The target was UPF0235 protein C0J27_04235, from Candidatus Dependentiae.

Target sequence: MALRLEIKVVPCSGKLHFALDKQQRLKCYLKAAPQDGQANYELIKFIAKSCGVTQADVDIVAGLISRNKVLLITTCLSYEQFLHKVGLEKQVEIF

Starting nanobody, numbered sequentially along the chain: DVQLQASGGGSVQAGGSLRLSCVASQNIFENSMAGWYRQVPGSQRERVALIIGSGTMYAGSVEGRFTISRDNAKNSIYLQMNNLKPEDSAVYYCRASKGGIYWGQGTQVTVSS

Backbone model:
């Protein structure tokens, strides 16, 4: 079982947290610099902690040198459950 | 289909050295997240070393003793393990992440005191 996350990474932000943009796309703010491996390593650790899995369960399968990444996470969490777990919810129309 | 083949495990006395090799059937290690992982029976698999681009990262317990490297021409990654300790005994696995996740079969490392 795997959760696929498409995520835009914002390195050197002074923060470590998730957010949703206006198009409801997932963003991850990182403190680490974008240089070889640093931001990717921090992302892997943060995702693993957020999902309650080990770092071995988190893989960056596309976008290694891009801010737009695809991750595969070995977990039973759905995307909606992941969002809830990190304190986010999809925008719901109030009309 | 990508196949990873790990080798180089064995038995050594504490303080000894081993070099693990992982050969891929295709060019998978270039521009990939690749690494070495280990597992002791009854425990979760832990990351030992990771190579992404030119960057390397190590578990704190092995930093300064283990070195990961990549040879794209040979479709291989390596783990040089120096000053081995009994707590390094485990099954070691190589992994590559490029479009998907690929694991090698394990190679046993046993370190005697």
């Amino acid at each position: 079982m795997a959760l696929r996350l498409e995520i835009k990474v914002v390195p050197c932000s002074g923060k470590l947290h998730f957010a949703l943009d206006k198009q409801q796309r997932l963003k991850c703010y990182l403190k680490a610099a974008p240089q070889d491996g640093q931001a990717n390593y921090e992302l892997i650790k943060f995702i693993a902690k957020s999902c309650g899995v080990t770092q071995a369960d988190v893989d960056i399968v596309a976008g290694l040198i891009s801010r737009n990444k695809v991750l595969l996470i070995t977990t039973c969490l759905s995307y909606e459950q992941f969002l809830h777990k990190v304190g986010l919810e999809k925008q719901v129309e109030i009309f | 289909d990508v196949q990873l083949q790990a080798s180089g495990g064995g038995s050594v006395q504490a303080g000894g050295s081993l070099r693990l090799s992982c050969v891929a059937s295709q060019n998978i290690f270039e521009n990939s997240m690749a690494g070495w992982y280990r597992q002791v029976p009854g425990s979760q698999r832990e990351r030992v070393a990771l190579i992404i681009g030119s960057g390397t990262m190590y578990a704190g317990s092995v930093e300064g003793r283990f070195t990961i490297s990549r040879d794209n021409a040979k479709n291989s990654i390596y783990l040089q393990m120096n000053n081995l300790k009994p707590e390094d005994s485990a099954v070691y696995y190589c992994r590559a992440s490029k479009g998907g996740i690929y694991w090698g079969q394990g190679t046993q490392v046993t370190v005697s005191s």

Every structure and every verdict on binding here came from a computed prediction, not a measurement.

## Trial 1: Ser32 and Gly55

S32G+G55M, in the nanobody's CDR1 and CDR2, left predicted binding about unchanged. Position 32 lost its faint contact with target Leu64, while Met55 settled against target Gln38 and Tyr41. The pose shifted, giving binder Arg47 new hydrogen bonds to the target backbone but costing binder Met33 and Tyr37 some old contacts. Gains and losses may have cancelled, and the starting design remained the running best.

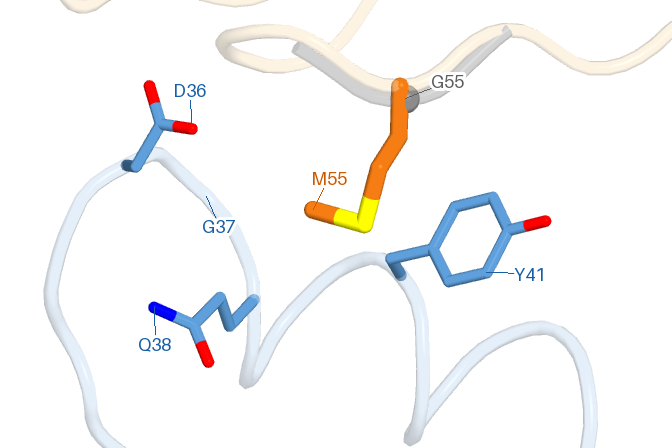
G55M near target Gln38 and Tyr41, with the old binder laid onto the new pose, the old side chain gray, the new one orange and target residues blue. Here and below, any dashes link polar atoms that lie close in one sampled model; some don't hold up in repeat predictions, and the text doesn't count them.

## Trial 2: Ser54 and Ser97

S54K+S97Y made a poorer predicted binder. Both serines had been hydrogen bonding to target aspartates: Ser54 in CDR2 to Asp36, and Ser97 in CDR3 to Asp59. A small hydroxyl suits a nearby carboxylate, and longer side chains may not have fitted, though no reliable pose emerged to show this.

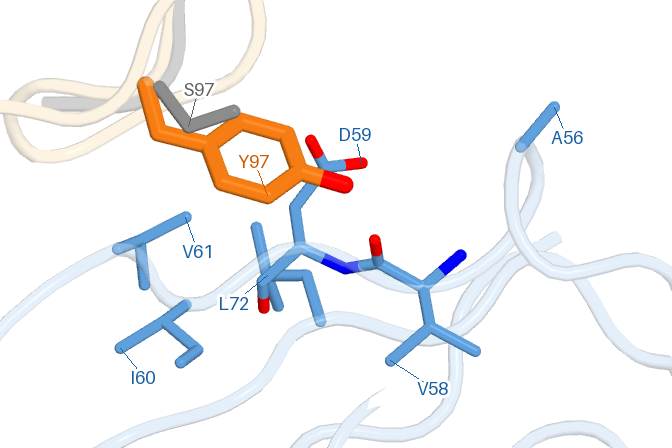
S97Y near target Asp59 and Val61, with the variant laid onto the earlier pose.

## Trial 3: The same serines

With S54A+S97K, the nanobody became a far poorer predicted binder, with no dependable pose. You might have expected lysine to pair with target Asp59, but opposite charges need the right geometry too. Alanine also removed the hydroxyl that had bonded to target Asp36, so we cannot blame either replacement alone.

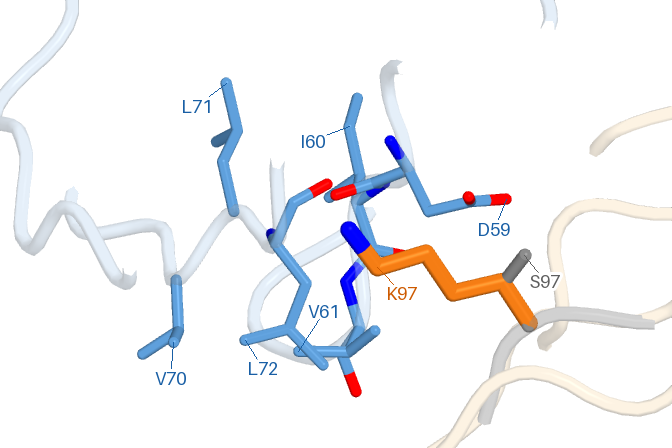
S97K near target Asp59 and Leu72, overlaid on the earlier pose.

## Trial 4: Ser32

S32N, alone in CDR1, gave a poorer predicted binder. The serine had only grazed target Leu64, and the variant's placement was uncertain, so the contacts explained little. Perhaps the larger amide lacked room.

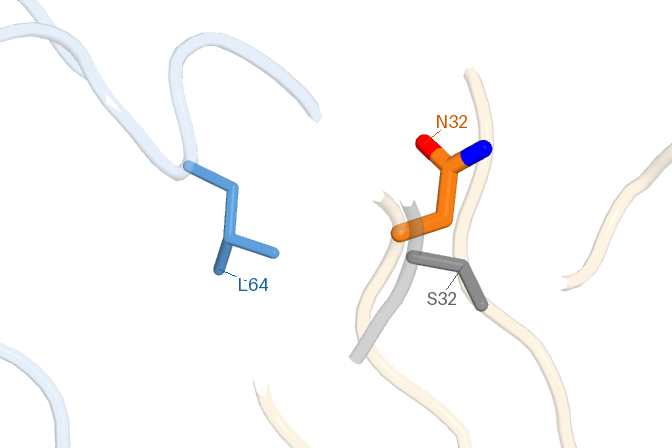
S32N beside target Leu64.

## Trial 5: Ile52 and Ser97

Next came I52A+S97Y, a poorer predicted binder that could not be placed reliably. Alanine trimmed a CDR2 side chain that had made hydrophobic contact with target Leu64, while tyrosine put a large ring where serine had bonded to target Asp59. Either could have done the damage.

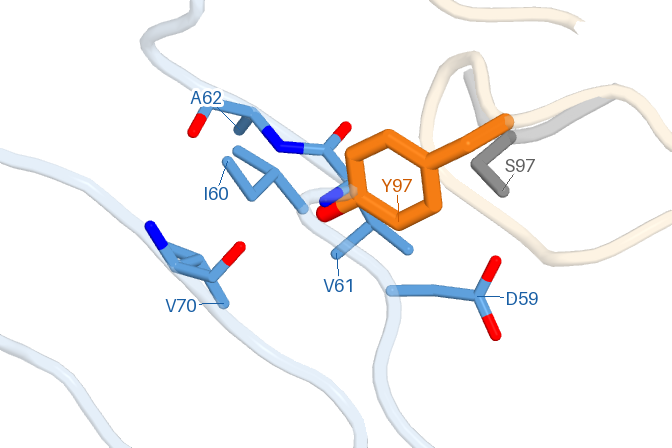
S97Y near target Asp59, Ile60 and Val61, superimposed on the earlier pose.

## Trial 6: Met57 and Gly99

The pair M57L+G99P yielded a poorer predicted binder, without a clear pose. Met57 in CDR2 had rested against target Tyr41, and Gly99 in CDR3 had shared a backbone hydrogen bond with target Val61. Proline lacks an amide hydrogen and restricts the backbone, so it may have broken that bond, although the leucine could also have contributed.

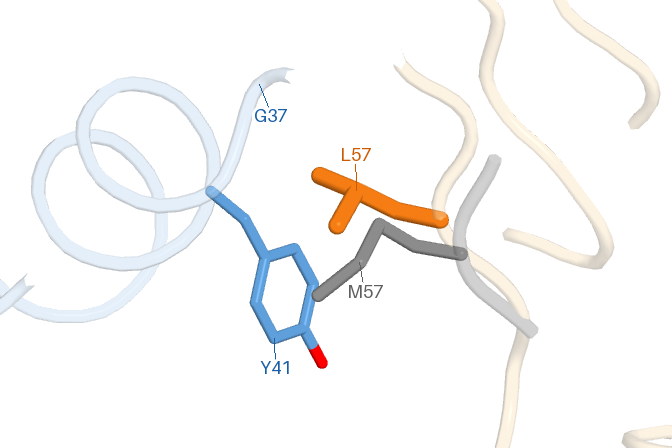
M57L with target Gly37 and Tyr41.

## Trial 7: Ile101

I101G produced a poorer predicted binder. This CDR3 isoleucine had lain against target Asp59 and Leu72. Glycine offers no side chain for packing and loosens the backbone, and either effect might explain why the pose became uncertain.

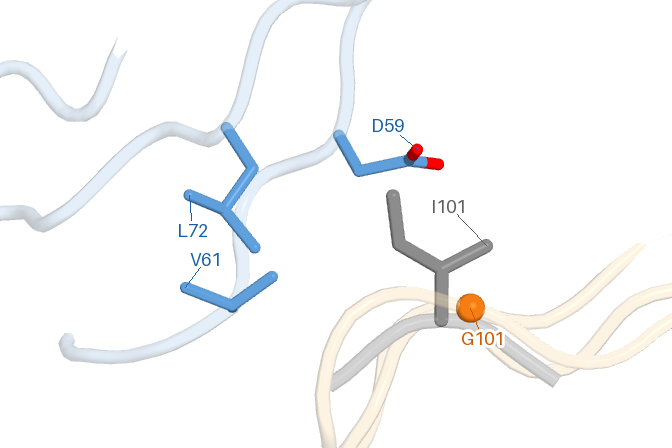
I101G with target Asp59, Val61 and Leu72.

## Trial 8: Back to Ser32

The S32Y variant was a poorer predicted binder and had no trustworthy pose. An aromatic ring might have built on the serine's slight contact with target Leu64. Yet asparagine and tyrosine had now both hurt, while glycine had been tolerated in a pair, suggesting that this CDR1 position suited small residues.

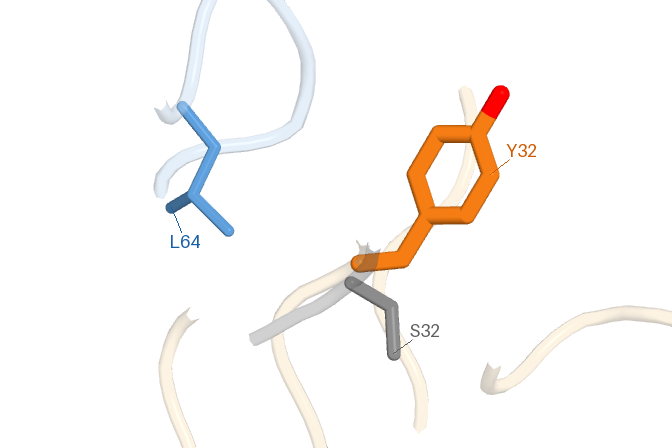
S32Y beside target Leu64.

## Trial 9: Gly100

G100K, in CDR3, was neither a better nor a poorer predicted binder. Lysine, like the glycine before it, merely brushed target Val61, so its charge apparently found no partner. The starting design was still the running best.

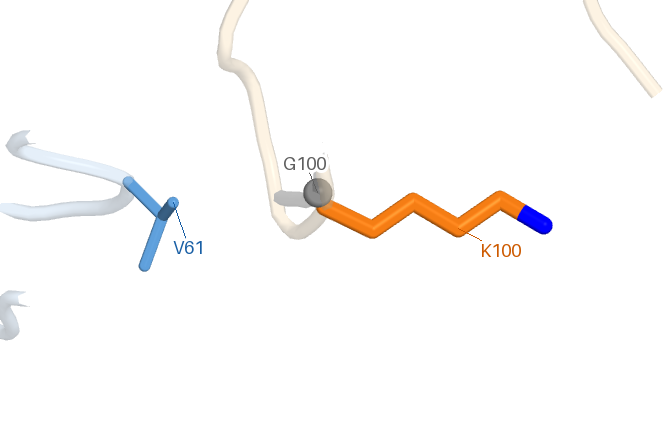
G100K beside target Val61.

## Trial 10: Met33 and Arg95

M33Q+R95K gave a better predicted binder and became the running best. In CDR1, Met33 had packed against target Ile44, Asp59 and Ile60; glutamine instead hydrogen bonded to Asp59 and the backbone of Ile60. In CDR3, Lys95 kept both of arginine's interactions, a salt bridge with target Asp59 and a hydrogen bond to the backbone of target Ala56.

Glutamine has roughly methionine's reach, but its amide can satisfy polar groups along a target strand. That is a tempting explanation, but the replacements came together, so neither earned the credit alone.

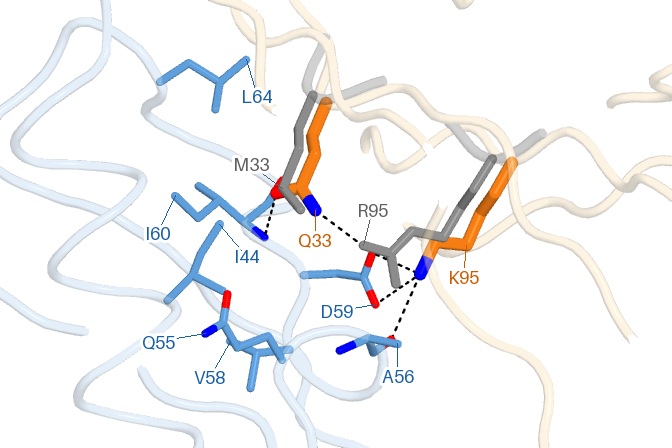
M33Q+R95K among target Ile44, Ala56, Asp59 and Ile60.

## Trial 11: Leu50 and Ile101

Added to that new running best, L50I+I101A made a poorer predicted binder with an unresolved pose. Leu50 in CDR2 had leaned on target Tyr41, and isoleucine branches differently. Alanine shortened the side chain that had met target Asp59 and Leu72. Packing may have suffered at either site.

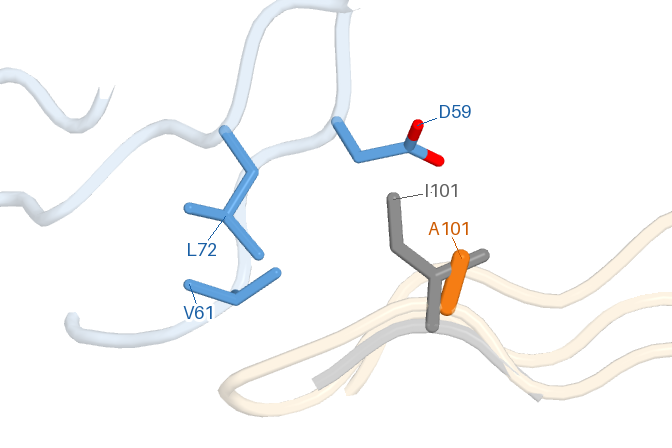
I101A near target Asp59 and Leu72, laid onto the earlier pose.

## Trial 12: Lys95

K95E turned the running best into a far poorer predicted binder. Think about the charges: lysine had formed a salt bridge with target Asp59 and donated a hydrogen bond to the backbone of target Ala56. Glutamate could do neither and probably repelled the aspartate, though there was no credible pose to inspect.

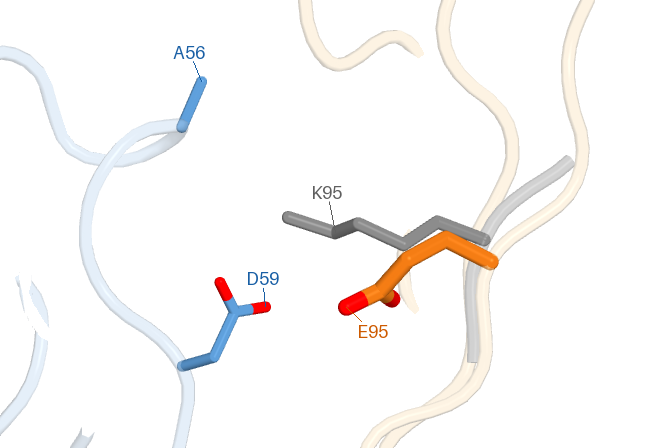
K95E with target Ala56 and Asp59.

## Trial 13: Ile51

After I51M, in CDR2, predicted binding was much the same, and the replacement was not kept. Both side chains hardly reached target Tyr41, so this hydrophobic exchange seemed peripheral to the interface.

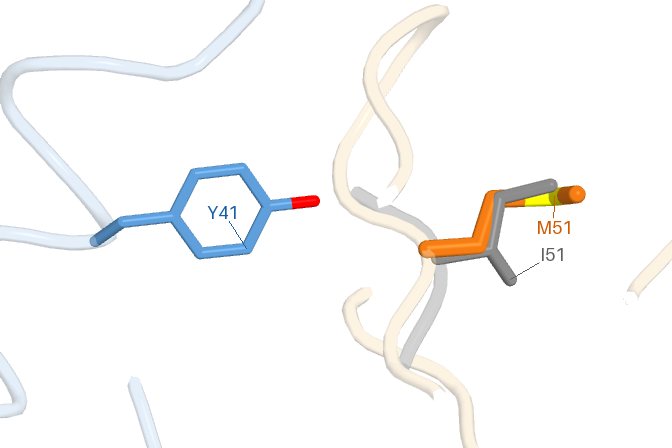
I51M beside target Tyr41.

## Trial 14: Ser97 and Lys98

S97D+K98N resulted in a far poorer predicted binder, whose placement was unclear. Aspartate put a negative charge where serine had bonded to target Asp59, a likely source of repulsion. Lys98 had only skimmed target Val61, but losing its positive charge from CDR3 may have added to the cost.

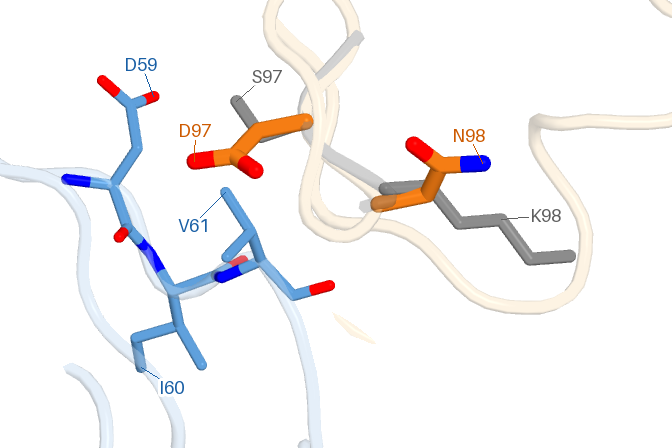
S97D+K98N near target Asp59 and Val61, overlaid on the earlier pose.

## Trial 15: Met57

M57P made a better predicted binder and was carried forward. Proline packed against target Tyr41, as methionine had, but the surroundings changed. That tyrosine lost its contact with binder Leu50 and its hydrogen bonds to the binder backbone at Gly55 and Thr56, while gaining packing and a hydrogen bond from framework Arg47. Binder Gln44 also reached target Thr54. The compact, rigid ring may have favored this rearrangement around the aromatic side chain.

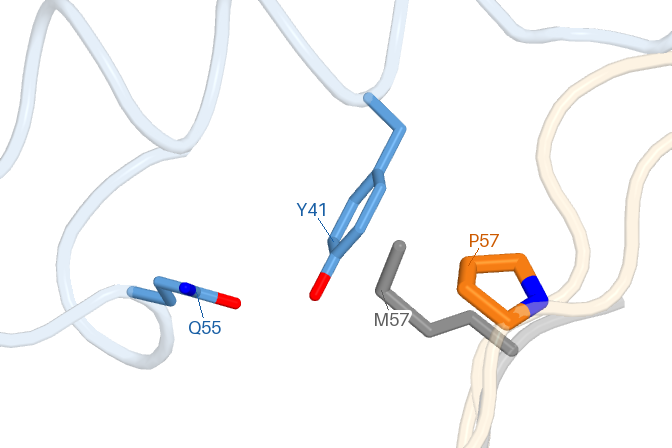
M57P with target Tyr41 and Gln55.

## Trial 16: Gly53 and Lys98

With G53E+K98R, we had a far poorer predicted binder and no reliable pose. Gly53 in CDR2 had scarcely met target Leu64, and Lys98 scarcely met target Val61, so lost contacts did not explain the drop. Glutamate may have crowded the site or strained the loop, but it was not tested alone.

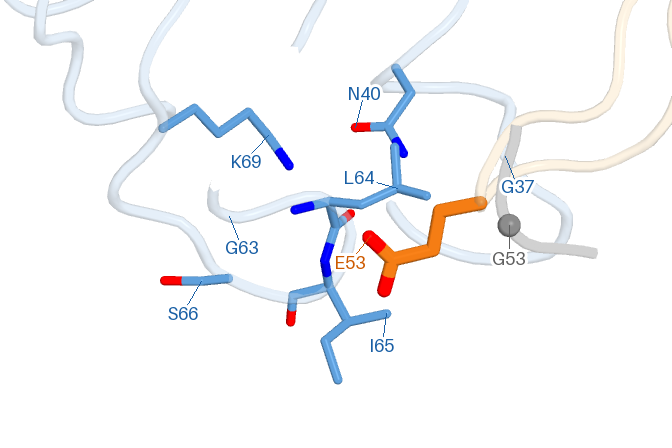
G53E near target Asn40 and Leu64, superimposed on the earlier pose.

## Trial 17: Ser97 alone

S97W was a far poorer predicted binder, and its pose was indeterminate. Here the effect belonged to a single position. Tryptophan removed the hydroxyl that had bonded to target Asp59 and probably could not fit the space, a reading consistent with the losses in every pair that had replaced this serine.

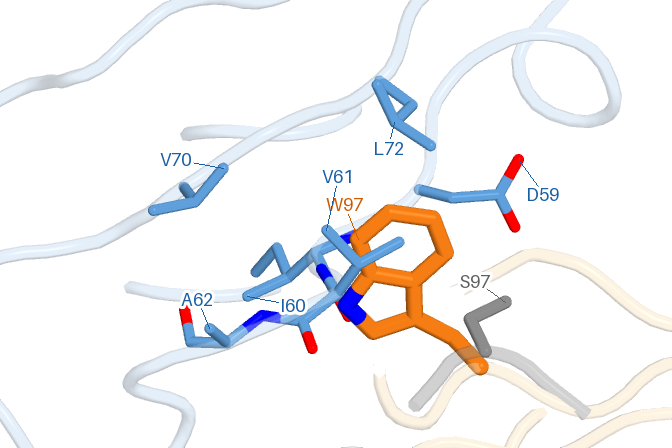
S97W near target Asp59, Val61 and Leu72, laid onto the earlier pose.

## Trial 18: Back to Ile101

I101P gave a far better predicted binder, which took over as the running best. Proline stayed against target Asp59 but let go of Leu72. Elsewhere, binder Gln33 gained packing with target Ile44, and binder Leu50 returned to target Tyr41. Recall that glycine here had hurt, as had a pair containing alanine. Proline may have preserved enough packing while holding CDR3 in a favorable shape, though the contacts alone did not explain so large a gain.

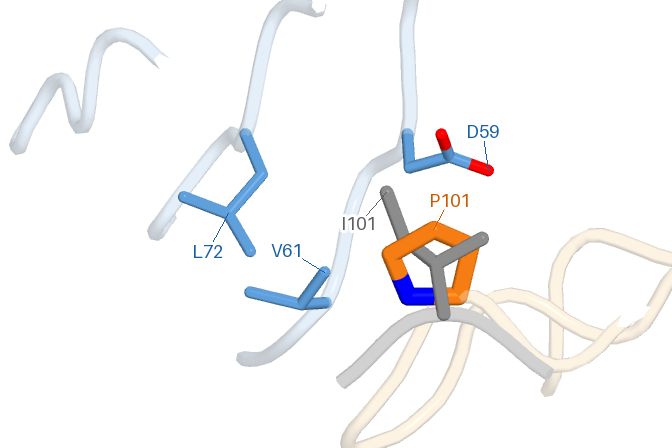
I101P with target Asp59, Val61 and Leu72.

## What the predictions favored

The overall best design carried M33Q+M57P+R95K+I101P. It was a far better predicted binder than the start, with a confidently modelled interface.

Final sequence: DVQLQASGGGSVQAGGSLRLSCVASQNIFENSQAGWYRQVPGSQRERVALIIGSGTPYAGSVEGRFTISRDNAKNSIYLQMNNLKPEDSAVYYCKASKGGPYWGQGTQVTVSS

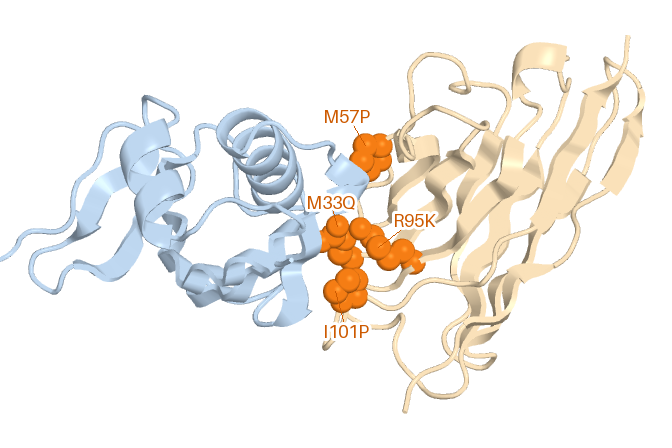
The whole final complex, with the target pale blue, the binder pale orange and side chains that differ from the start as orange spheres.

So what did this target want? The predictions favored a close fit around its Asp59: a positive side chain at binder position 95, a small hydroxyl at 97 and proline at 101. Along the same target strand, binder Gln33 hydrogen bonded to the backbone of Val58 and Ile60, and binder Gly99 to that of Val61.

At target Tyr41, the favored design offered packing from Leu50 and Pro57, with Arg47 adding a hydrogen bond. Binder Ile52 supplied a hydrophobic partner for target Leu64, while binder Ser54 and the Gly55 backbone bonded to target Asp36.

The predictions argued against negative charge at binder position 95 and probably 97, larger side chains at 32 or 97, and glycine at 101. They favored compact, well-placed polar groups facing the target's aspartates and backbone, supported by rigid prolines at 57 and 101.